Researcher: The target is an archaeal DUF424 family protein.

Target sequence: MVIVGDDMVAKVRVNMFPCENKTEIEVVSNSDGDFIITVVSSCAKAKKFIEGLNPLSLTDLSNKSESKIFKKFIESDMSANCLVLSGVLTAGWVEAGMIARSMAKKGVPLSIEFIE

Starting minibinder sequence: SKELRQVKEYIEAVLLNDLSRPSIADTFEKMARISAGDPEINSLLREGERRFENGAPISSAKATLRAILEKLNQ

The predicted pose of the binder on its target:
């Protein structure tokens, strides 16, 4: 797994199939304790989904029923199975400490694999 | 206060999700630091942290956090 950018930022890459779009998501805390997303994506839908989400609270990352991330995903034109939602949450979880940085450094992908 | 509101948010993050033991331990440490200005809440969080580091099961840690959340909501 390749970590792009600075030393140990909370950054993930989502590789979708079959569309083959790639989305890189970085989350950084600001001085107010909020979480700020930046995105680079080959997918216009993913960029549109992420635009306007900032700033995120810990509640947005952790409580599905009150999360503006989930509300916007439901209202969006994103494919129901698109992993970009999980990418935003996962990068946010690393920054928030909900995934330990020592575990994130291992570079093990979260994955859905076609079998048989 | 802003600090205790942040503590509530971290407690809820642990209760609503499946976090690993290292992540729960880090969350206890963060909450204990954030709550330094509230001796009652801080001491409850520090005791919970100590028990968890000494091997208390995740279910026990969650029960402790629910009790603290109830106190914070009073």
């Amino acid at each position: 797994m390749v970590i792009v950018g600075d030393d140990m930022v909370a950054k993930v890459r989502v590789n979708m199939f079959p569309c083959e779009n790639k989305t890189e998501i970085e989350v950084v805390s600001n001085s107010d304790g909020d979480f700020i997303i930046t995105v680079v994506s080959s997918c216009a839908k993913a960029k549109k989904f992420i635009e306007g989400l900032n700033p995120l609270s810990l509640t947005d990352l952790s409580n599905k029923s009150e999360s503006k991330i989930f509300k916007k995903f439901i209202e969006s034109d994103m494919s129901a199975n698109c992993l970009v939602l999980s990418g935003v949450l996962t990068a946010g979880w690393v920054e928030a400490g909900m995934i330990a940085r020592s575990m994130a450094k291992k570079g093990v992908p979260l994955s859905i694999e076609f079998i048989e | 206060s802003k600090e205790l509101r942040q503590v509530k948010e971290y407690i809820e993050a642990v209760l609503l999700n499946d976090l690993s033991r290292p992540s729960i331990a880090d969350t206890f440490e963060k909450m204990a630091r954030i709550s330094a200005g509230d001796p009652e809440i801080n001491s409850l969080l520090r005791e919970g942290e100590r028990r968890f580091e000494n091997g208390a099961p995740i279910s026990s840690a969650k029960a402790t956090l629910r009790a603290i959340l109830e106190k914070l909501n009073q």

Modeller: Every structure, gain, loss and tie described here is a computational estimate, not a measurement.

Researcher: Is the binder predicted to bind better with L19W and K30L?

Modeller: No, worse, so the parent sequence stays. In the binder's loop, Leu19 rests against target Trp93 and Met98, whereas tryptophan keeps only Met98. In helix 2, Leu30 loses the hydrogen bond that Lys30 gives the target's Ala96 backbone. Binder Ala13 and Asn17 also leave Met98. Either substitution could be responsible.

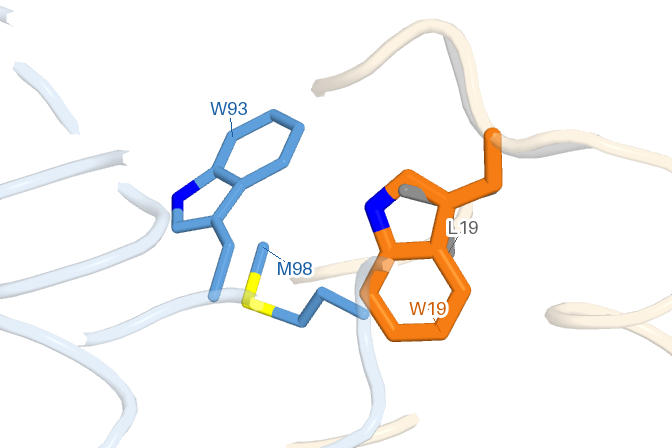
L19W beside target Trp93 and Met98, with the old side chain gray, the new one orange and target residues blue. Dashes in these pictures mark polar contacts in a single prediction; the discussion ignores those that don't recur across predictions.

Researcher: Would ordering Y10L with N17S give me a better binder?

Modeller: No, a far worse one is predicted. In the parent sequence, Tyr10 of helix 1 lies against target Leu58, while loop residue Asn17 hydrogen-bonds to the target's Ser62 backbone and touches Trp93 and Met98. The mutant cannot be placed reliably on the target, so which contacts fail is unknown.

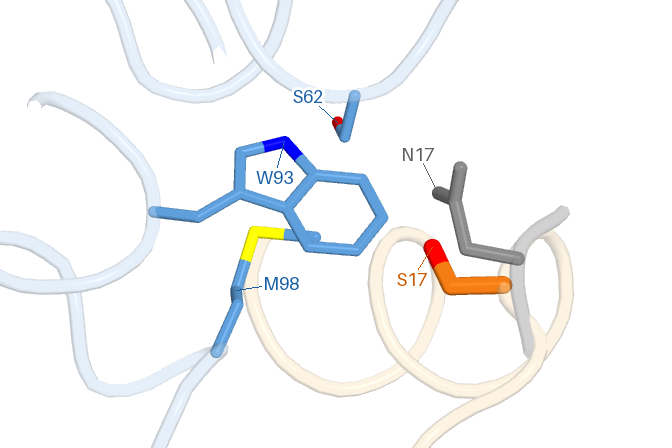
N17S with target Ser62, Trp93 and Met98.

Researcher: Should the Q6R, K30R mutant be considered a downgrade?

Modeller: No, a predicted upgrade, and it becomes the parent sequence. Binder Arg30 hydrogen-bonds to the target backbone at Glu95 as well as Ala96, despite the like charge of target Arg101 nearby. Arginine's broad guanidinium group may bridge backbone oxygens better than lysine can. In helix 1, Gln6 has no lasting contact and Arg6 only grazes target Asp32 and Gly33, but the substitutions' contributions are not separated.

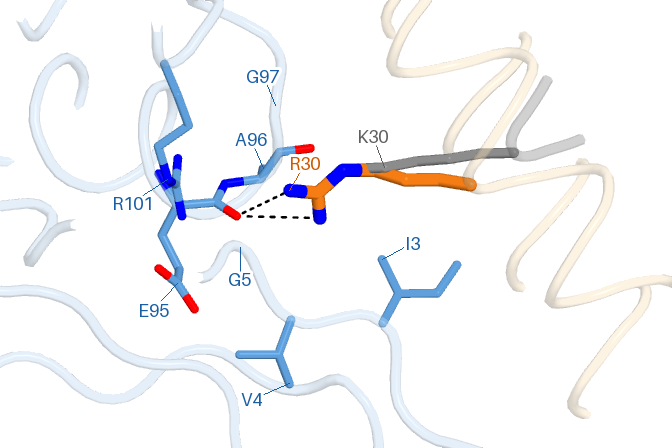
K30R with nearby target residues, including Glu95, Ala96 and Arg101.

Researcher: Could S23D, R33L and I34L, all in helix 2, give a tighter hold?

Modeller: No, the modelled hold is looser. Binder Ser23 hydrogen-bonds to the target backbone at Met98 and Ala100. Aspartate touches Met98 and Ile99 but keeps only the Ala100 bond, perhaps because it cannot donate a hydrogen. Binder Arg30 also loses its bond to target Glu95, and binder Ala13 leaves target Leu58. Positions 33 and 34 stay off the interface, though they could matter indirectly.

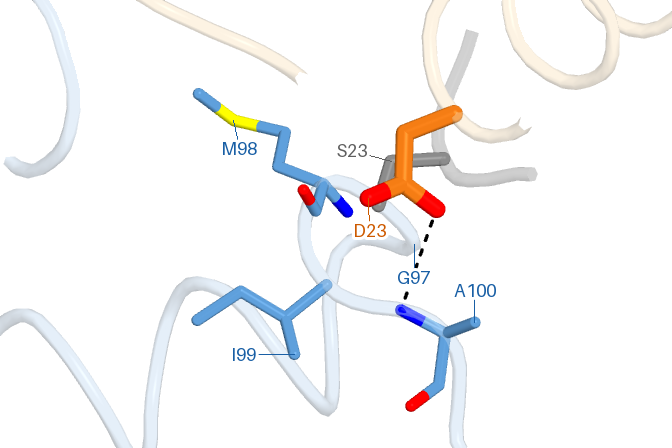
S23D with target Gly97, Met98, Ile99 and Ala100.

Researcher: Does D26S compromise recognition of the target?

Modeller: No, predicted recognition improves, and the parent sequence takes this substitution. In helix 2, Asp26 merely brushes target Gly97, whereas serine hydrogen-bonds to that residue's backbone and sits against Ala100. Binder Pro22 now reaches target Met103, Thr27 meets target Met98, and Ser23 shifts its packing from Met98 to Ile99. A small, neutral hydroxyl probably fits this target loop better than a carboxylate.

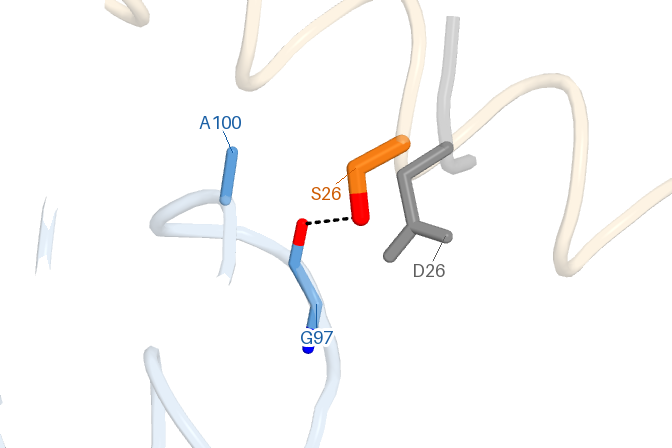
D26S with target Gly97 and Ala100.

Researcher: Does the binder bind better with I24L, A32I and P57S?

Modeller: Yes, better by prediction, and all three join the parent sequence. Positions 24 and 32 in helix 2, and 57 in a loop, have no persistent contact with the target before or after. Target Met98 actually loses its packing with binder Asn17 and its backbone bond to binder Ser23. The contacts do not explain this gain.

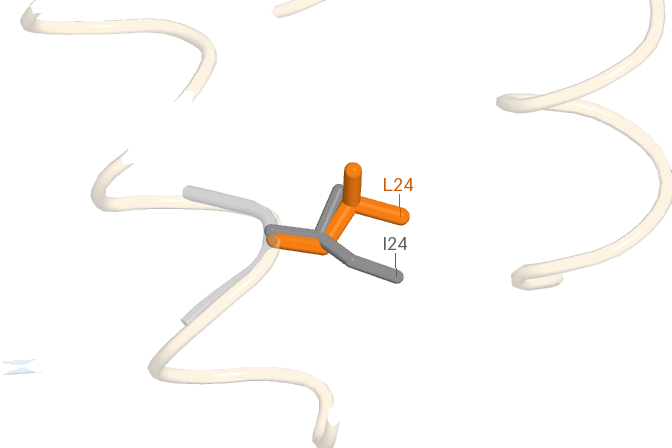
I24L, with no target residue near enough to draw.

Researcher: Would ordering R6Y, P22A and S26K give me a better binder than I have now?

Modeller: No, expect a far worse one. Binder Tyr6 gains a hydrogen bond to the target's Asp32 backbone, but Ala22 loses proline's contact with target Met103, and Lys26 gives up serine's contacts with target Gly97 and Ala100. Binder Ser23 and Thr27 lose packing too. The losses along helix 2 plausibly outweigh the new bond.

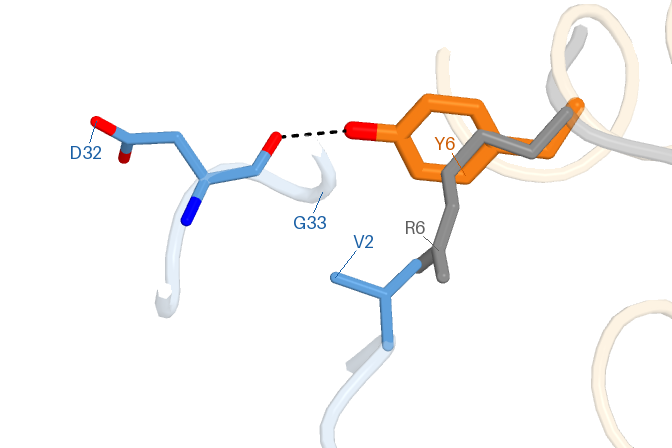
R6Y with target Val2, Asp32 and Gly33.

Researcher: Is the R6S, V14I, P22G mutant a downgrade from the parent sequence?

Modeller: Yes, a large predicted downgrade. Binder positions 6 and 14, both in helix 1, lose faint contacts with target Gly33 and Met98 respectively. Gly22 only skims target Ala100, where Pro22 leans on Met103. Glycine removes a nonpolar ring and may loosen helix 2, although its share of the loss is uncertain.

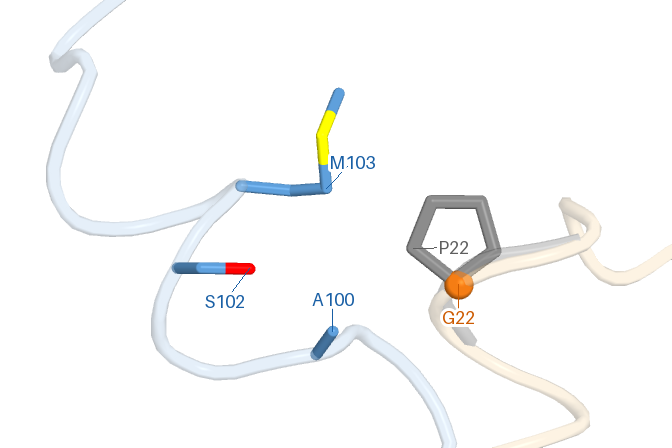
P22G with target Ala100, Ser102 and Met103.

Researcher: Could Y10T tighten the hold on the target?

Modeller: No, the computed hold is far looser. In the current parent sequence, Tyr10 lies against target Leu58 and Ala96 and hydrogen-bonds to the Ala96 backbone. Threonine scarcely reaches Leu58, and binder Glu9 loses that residue too. Threonine's hydroxyl presumably sits too close to the helix to stand in for tyrosine's.

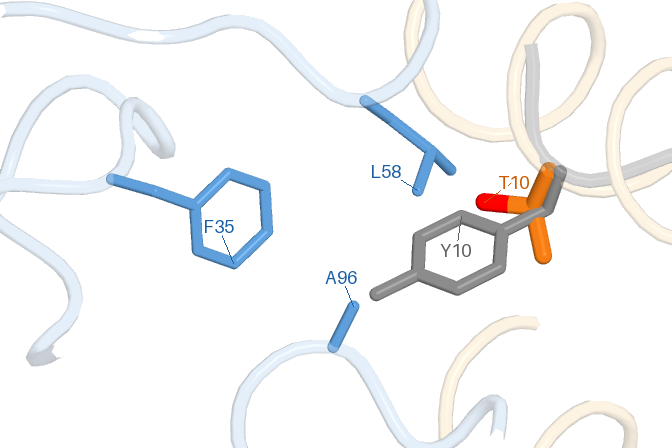
Y10T with target Phe35, Leu58 and Ala96.

Researcher: Does Y10I compromise recognition?

Modeller: Yes, predicted recognition is severely compromised. Isoleucine retains target Leu58 but has no contact with Ala96. Binder Glu9 leaves Leu58, and binder Ser26 loses target Gly97 and Ala100. Hydrophobic character alone therefore seems insufficient: both replacements lack tyrosine's long ring and the hydroxyl at its tip.

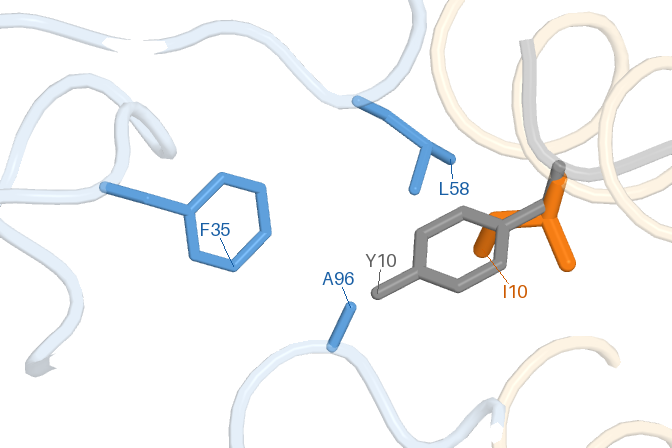
Y10I with target Phe35, Leu58 and Ala96.

Researcher: Does the binder bind better with L19F?

Modeller: No, predicted binding is about the same, and the parent sequence keeps Leu19. Leucine here touches target Met98, and phenylalanine adds Trp93. Binder Tyr10 gains Met98, and binder Thr27 trades Met98 for a bond to the target's Gly97 backbone. However, binder Ala13 loses target Leu58 and Met98, so gains and losses may cancel.

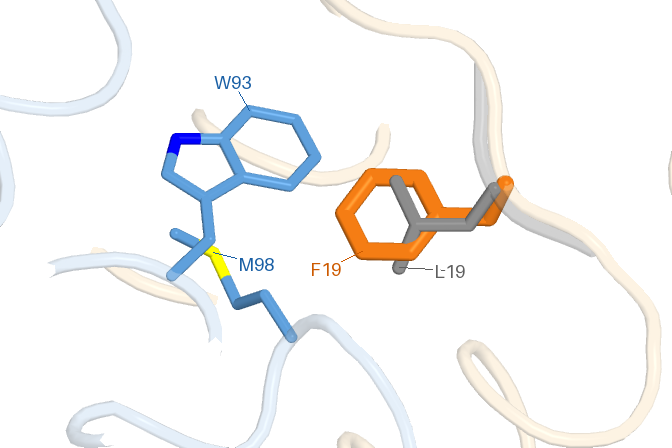
L19F with target Trp93 and Met98.

Researcher: Would I get a better binder by ordering A13R with N17D?

Modeller: No, a far worse one in the prediction, with no dependable placement on the target. In helix 1, Ala13 tucks its methyl group against target Leu58 and Met98, where a long, charged arginine probably cannot fit. Aspartate also lacks the amide donor that binder Asn17 likely offers the target's Ser62 backbone. Either could be damaging.

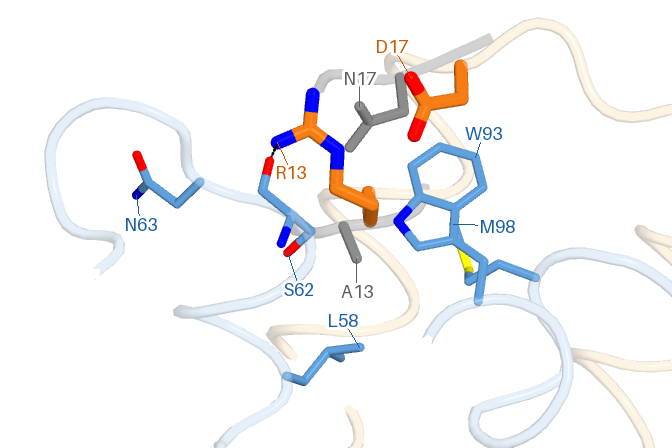
A13R and N17D with target Leu58, Ser62, Asn63, Trp93 and Met98.

Researcher: Should I count S23A with E29L as a downgrade?

Modeller: Yes, a predicted downgrade. Binder Ala23 touches target Met98 and Ile99 but loses serine's bond to the Ala100 backbone. Binder Tyr10 also parts from target Ala96, and Pro22 from target Met103. Position 29 in helix 2 does not engage the target with either residue. Together with the aspartate mutant, this suggests that Ser23's hydroxyl is useful, though neither mutant isolates it.

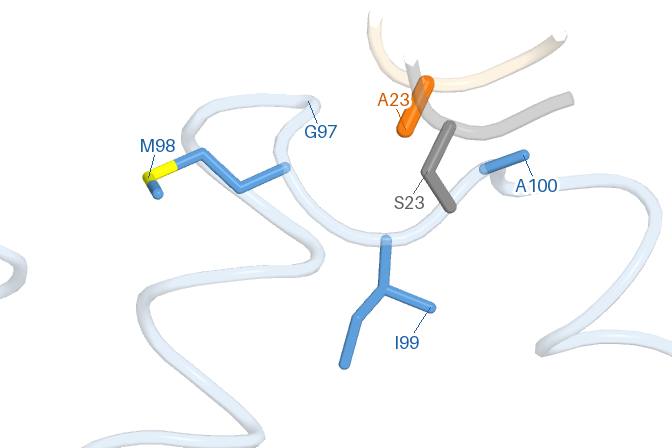
S23A with target Gly97, Met98, Ile99 and Ala100.

Researcher: Could A13K, E29D and R33H give a tighter hold?

Modeller: No, a far looser hold is expected, and no trustworthy bound arrangement emerges. Binder Glu29 and Arg33 lie outside the interface in the parent sequence. Suspicion thus falls on Lys13, which would bring bulk and charge to alanine's spot beside target Leu58 and Met98.

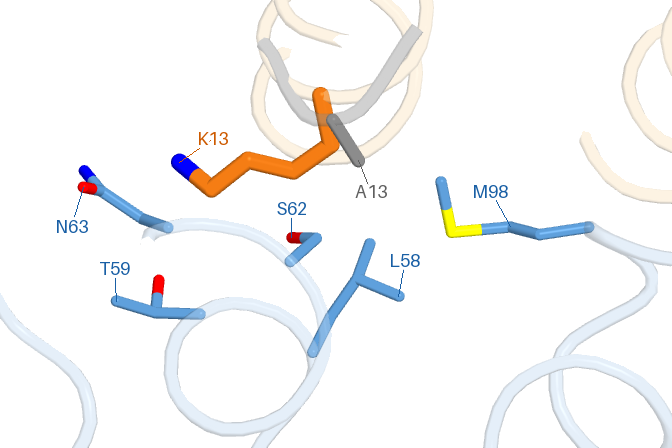
A13K with target Leu58, Thr59, Ser62, Asn63 and Met98.

Researcher: Does Y10I combined with S26Y compromise recognition?

Modeller: Yes, modelled recognition suffers greatly. Binder Ile10 again keeps target Leu58 and loses Ala96. Tyr26 rests against target Gly97 without serine's backbone bond or its Ala100 contact, and binder Arg30 loses its bond to target Glu95. Y10I alone is already far worse, so this shows only that S26Y does not rescue it.

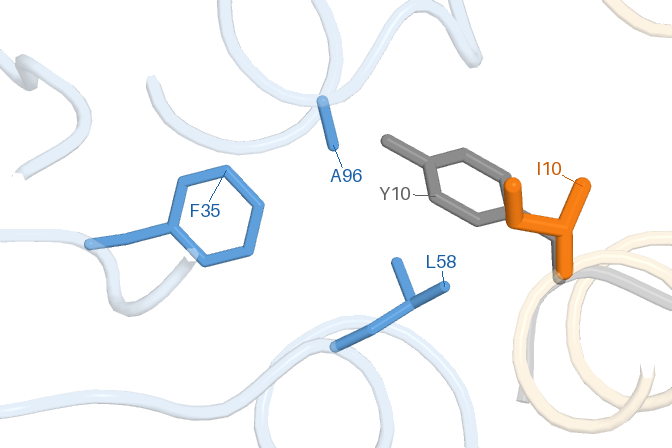
Y10I with target Phe35, Leu58 and Ala96.

Researcher: Is binding better with N17T and E29I?

Modeller: No, it is predicted to be far worse. Binder Thr17 keeps target Trp93 and adds Met98, but asparagine's bond to the Ser62 backbone disappears. Position 29 remains off the interface. The shorter, branched threonine probably cannot reach that backbone, though an indirect effect of E29I is possible.

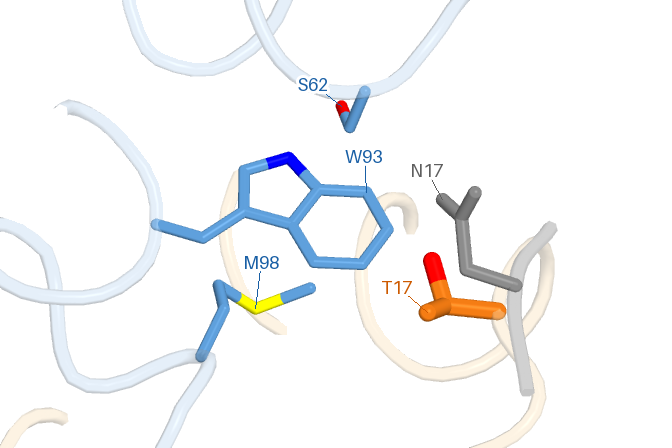
N17T with target Ser62, Trp93 and Met98.

Researcher: Would ordering A13L with E29F give me a better binder?

Modeller: No, the prediction is a far worse binder whose position on the target is unresolved. Leucine is nonpolar, like the target's Leu58 and Met98 beside binder Ala13, yet this mutant fares like those with arginine or lysine. Size is the likeliest shared problem. Each carries other substitutions, however, here at the noncontacting position 29.

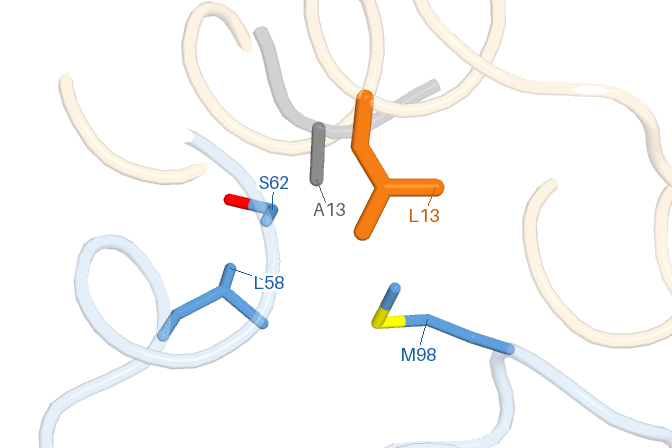
A13L with target Leu58, Ser62 and Met98.

Researcher: Is the E9S, V14L, L16Q mutant a downgrade?

Modeller: Yes, a large computed downgrade. All three lie in helix 1. Ser9 still meets target Leu58 and Gln16 still meets target Asn63, while Leu14 loses only valine's slight touch on target Met98. Such small contact changes do not account for the drop.

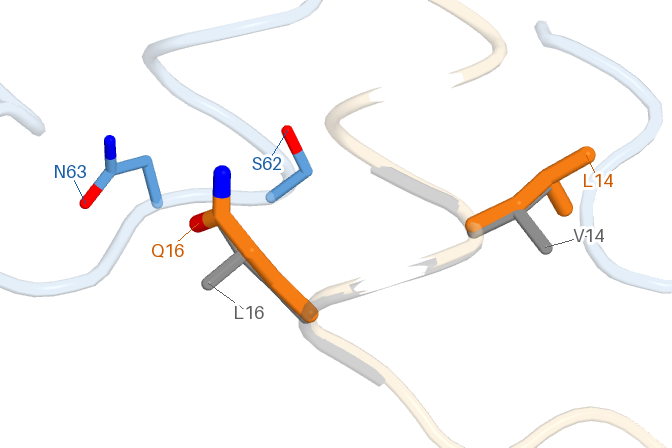
L16Q and V14L with target Ser62 and Asn63.

Researcher: Which design is best overall?

Modeller: The one carrying Q6R, I24L, D26S, K30R, A32I and P57S. It is predicted to be far better than the start, with a confidently modelled interface.

Final sequence: SKELRRVKEYIEAVLLNDLSRPSLASTFERMIRISAGDPEINSLLREGERRFENGASISSAKATLRAILEKLNQ

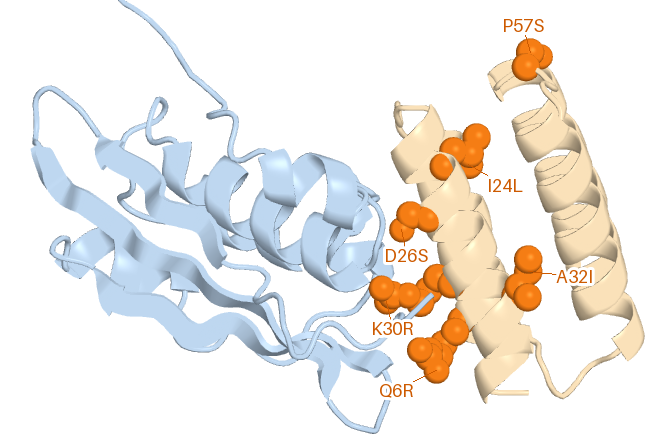
The final complex, with the target pale blue, the binder pale orange and side chains that differ from the start as orange spheres.

Researcher: What does this target want from a binder?

Modeller: The predictions favor nonpolar packing around target Leu58, Trp93 and Met98, together with hydrogen bonds to the target's backbone.

On binder helix 1, they favor tyrosine at 10, spanning target Leu58 and Ala96, and apparently a residue as small as alanine at 13. In the loop, they favor asparagine at 17 for target Ser62, and accept leucine or phenylalanine at 19. On helix 2, they favor proline at 22 against target Met103, serines at 23 and 26 for the backbone of target Ala100 and Gly97, and arginine at 30 for that of Glu95 and Ala96. Binder Glu9, Leu16 and Thr27 complete the packing.

They argue against shorter, branched residues at 10, bulk at 13, losing the amide at 17 or the hydroxyl at 23, and charge at 26. The evidence is cleanest at 10, 19 and 26, where substitutions appear alone; the other preferences are inferred from combined changes.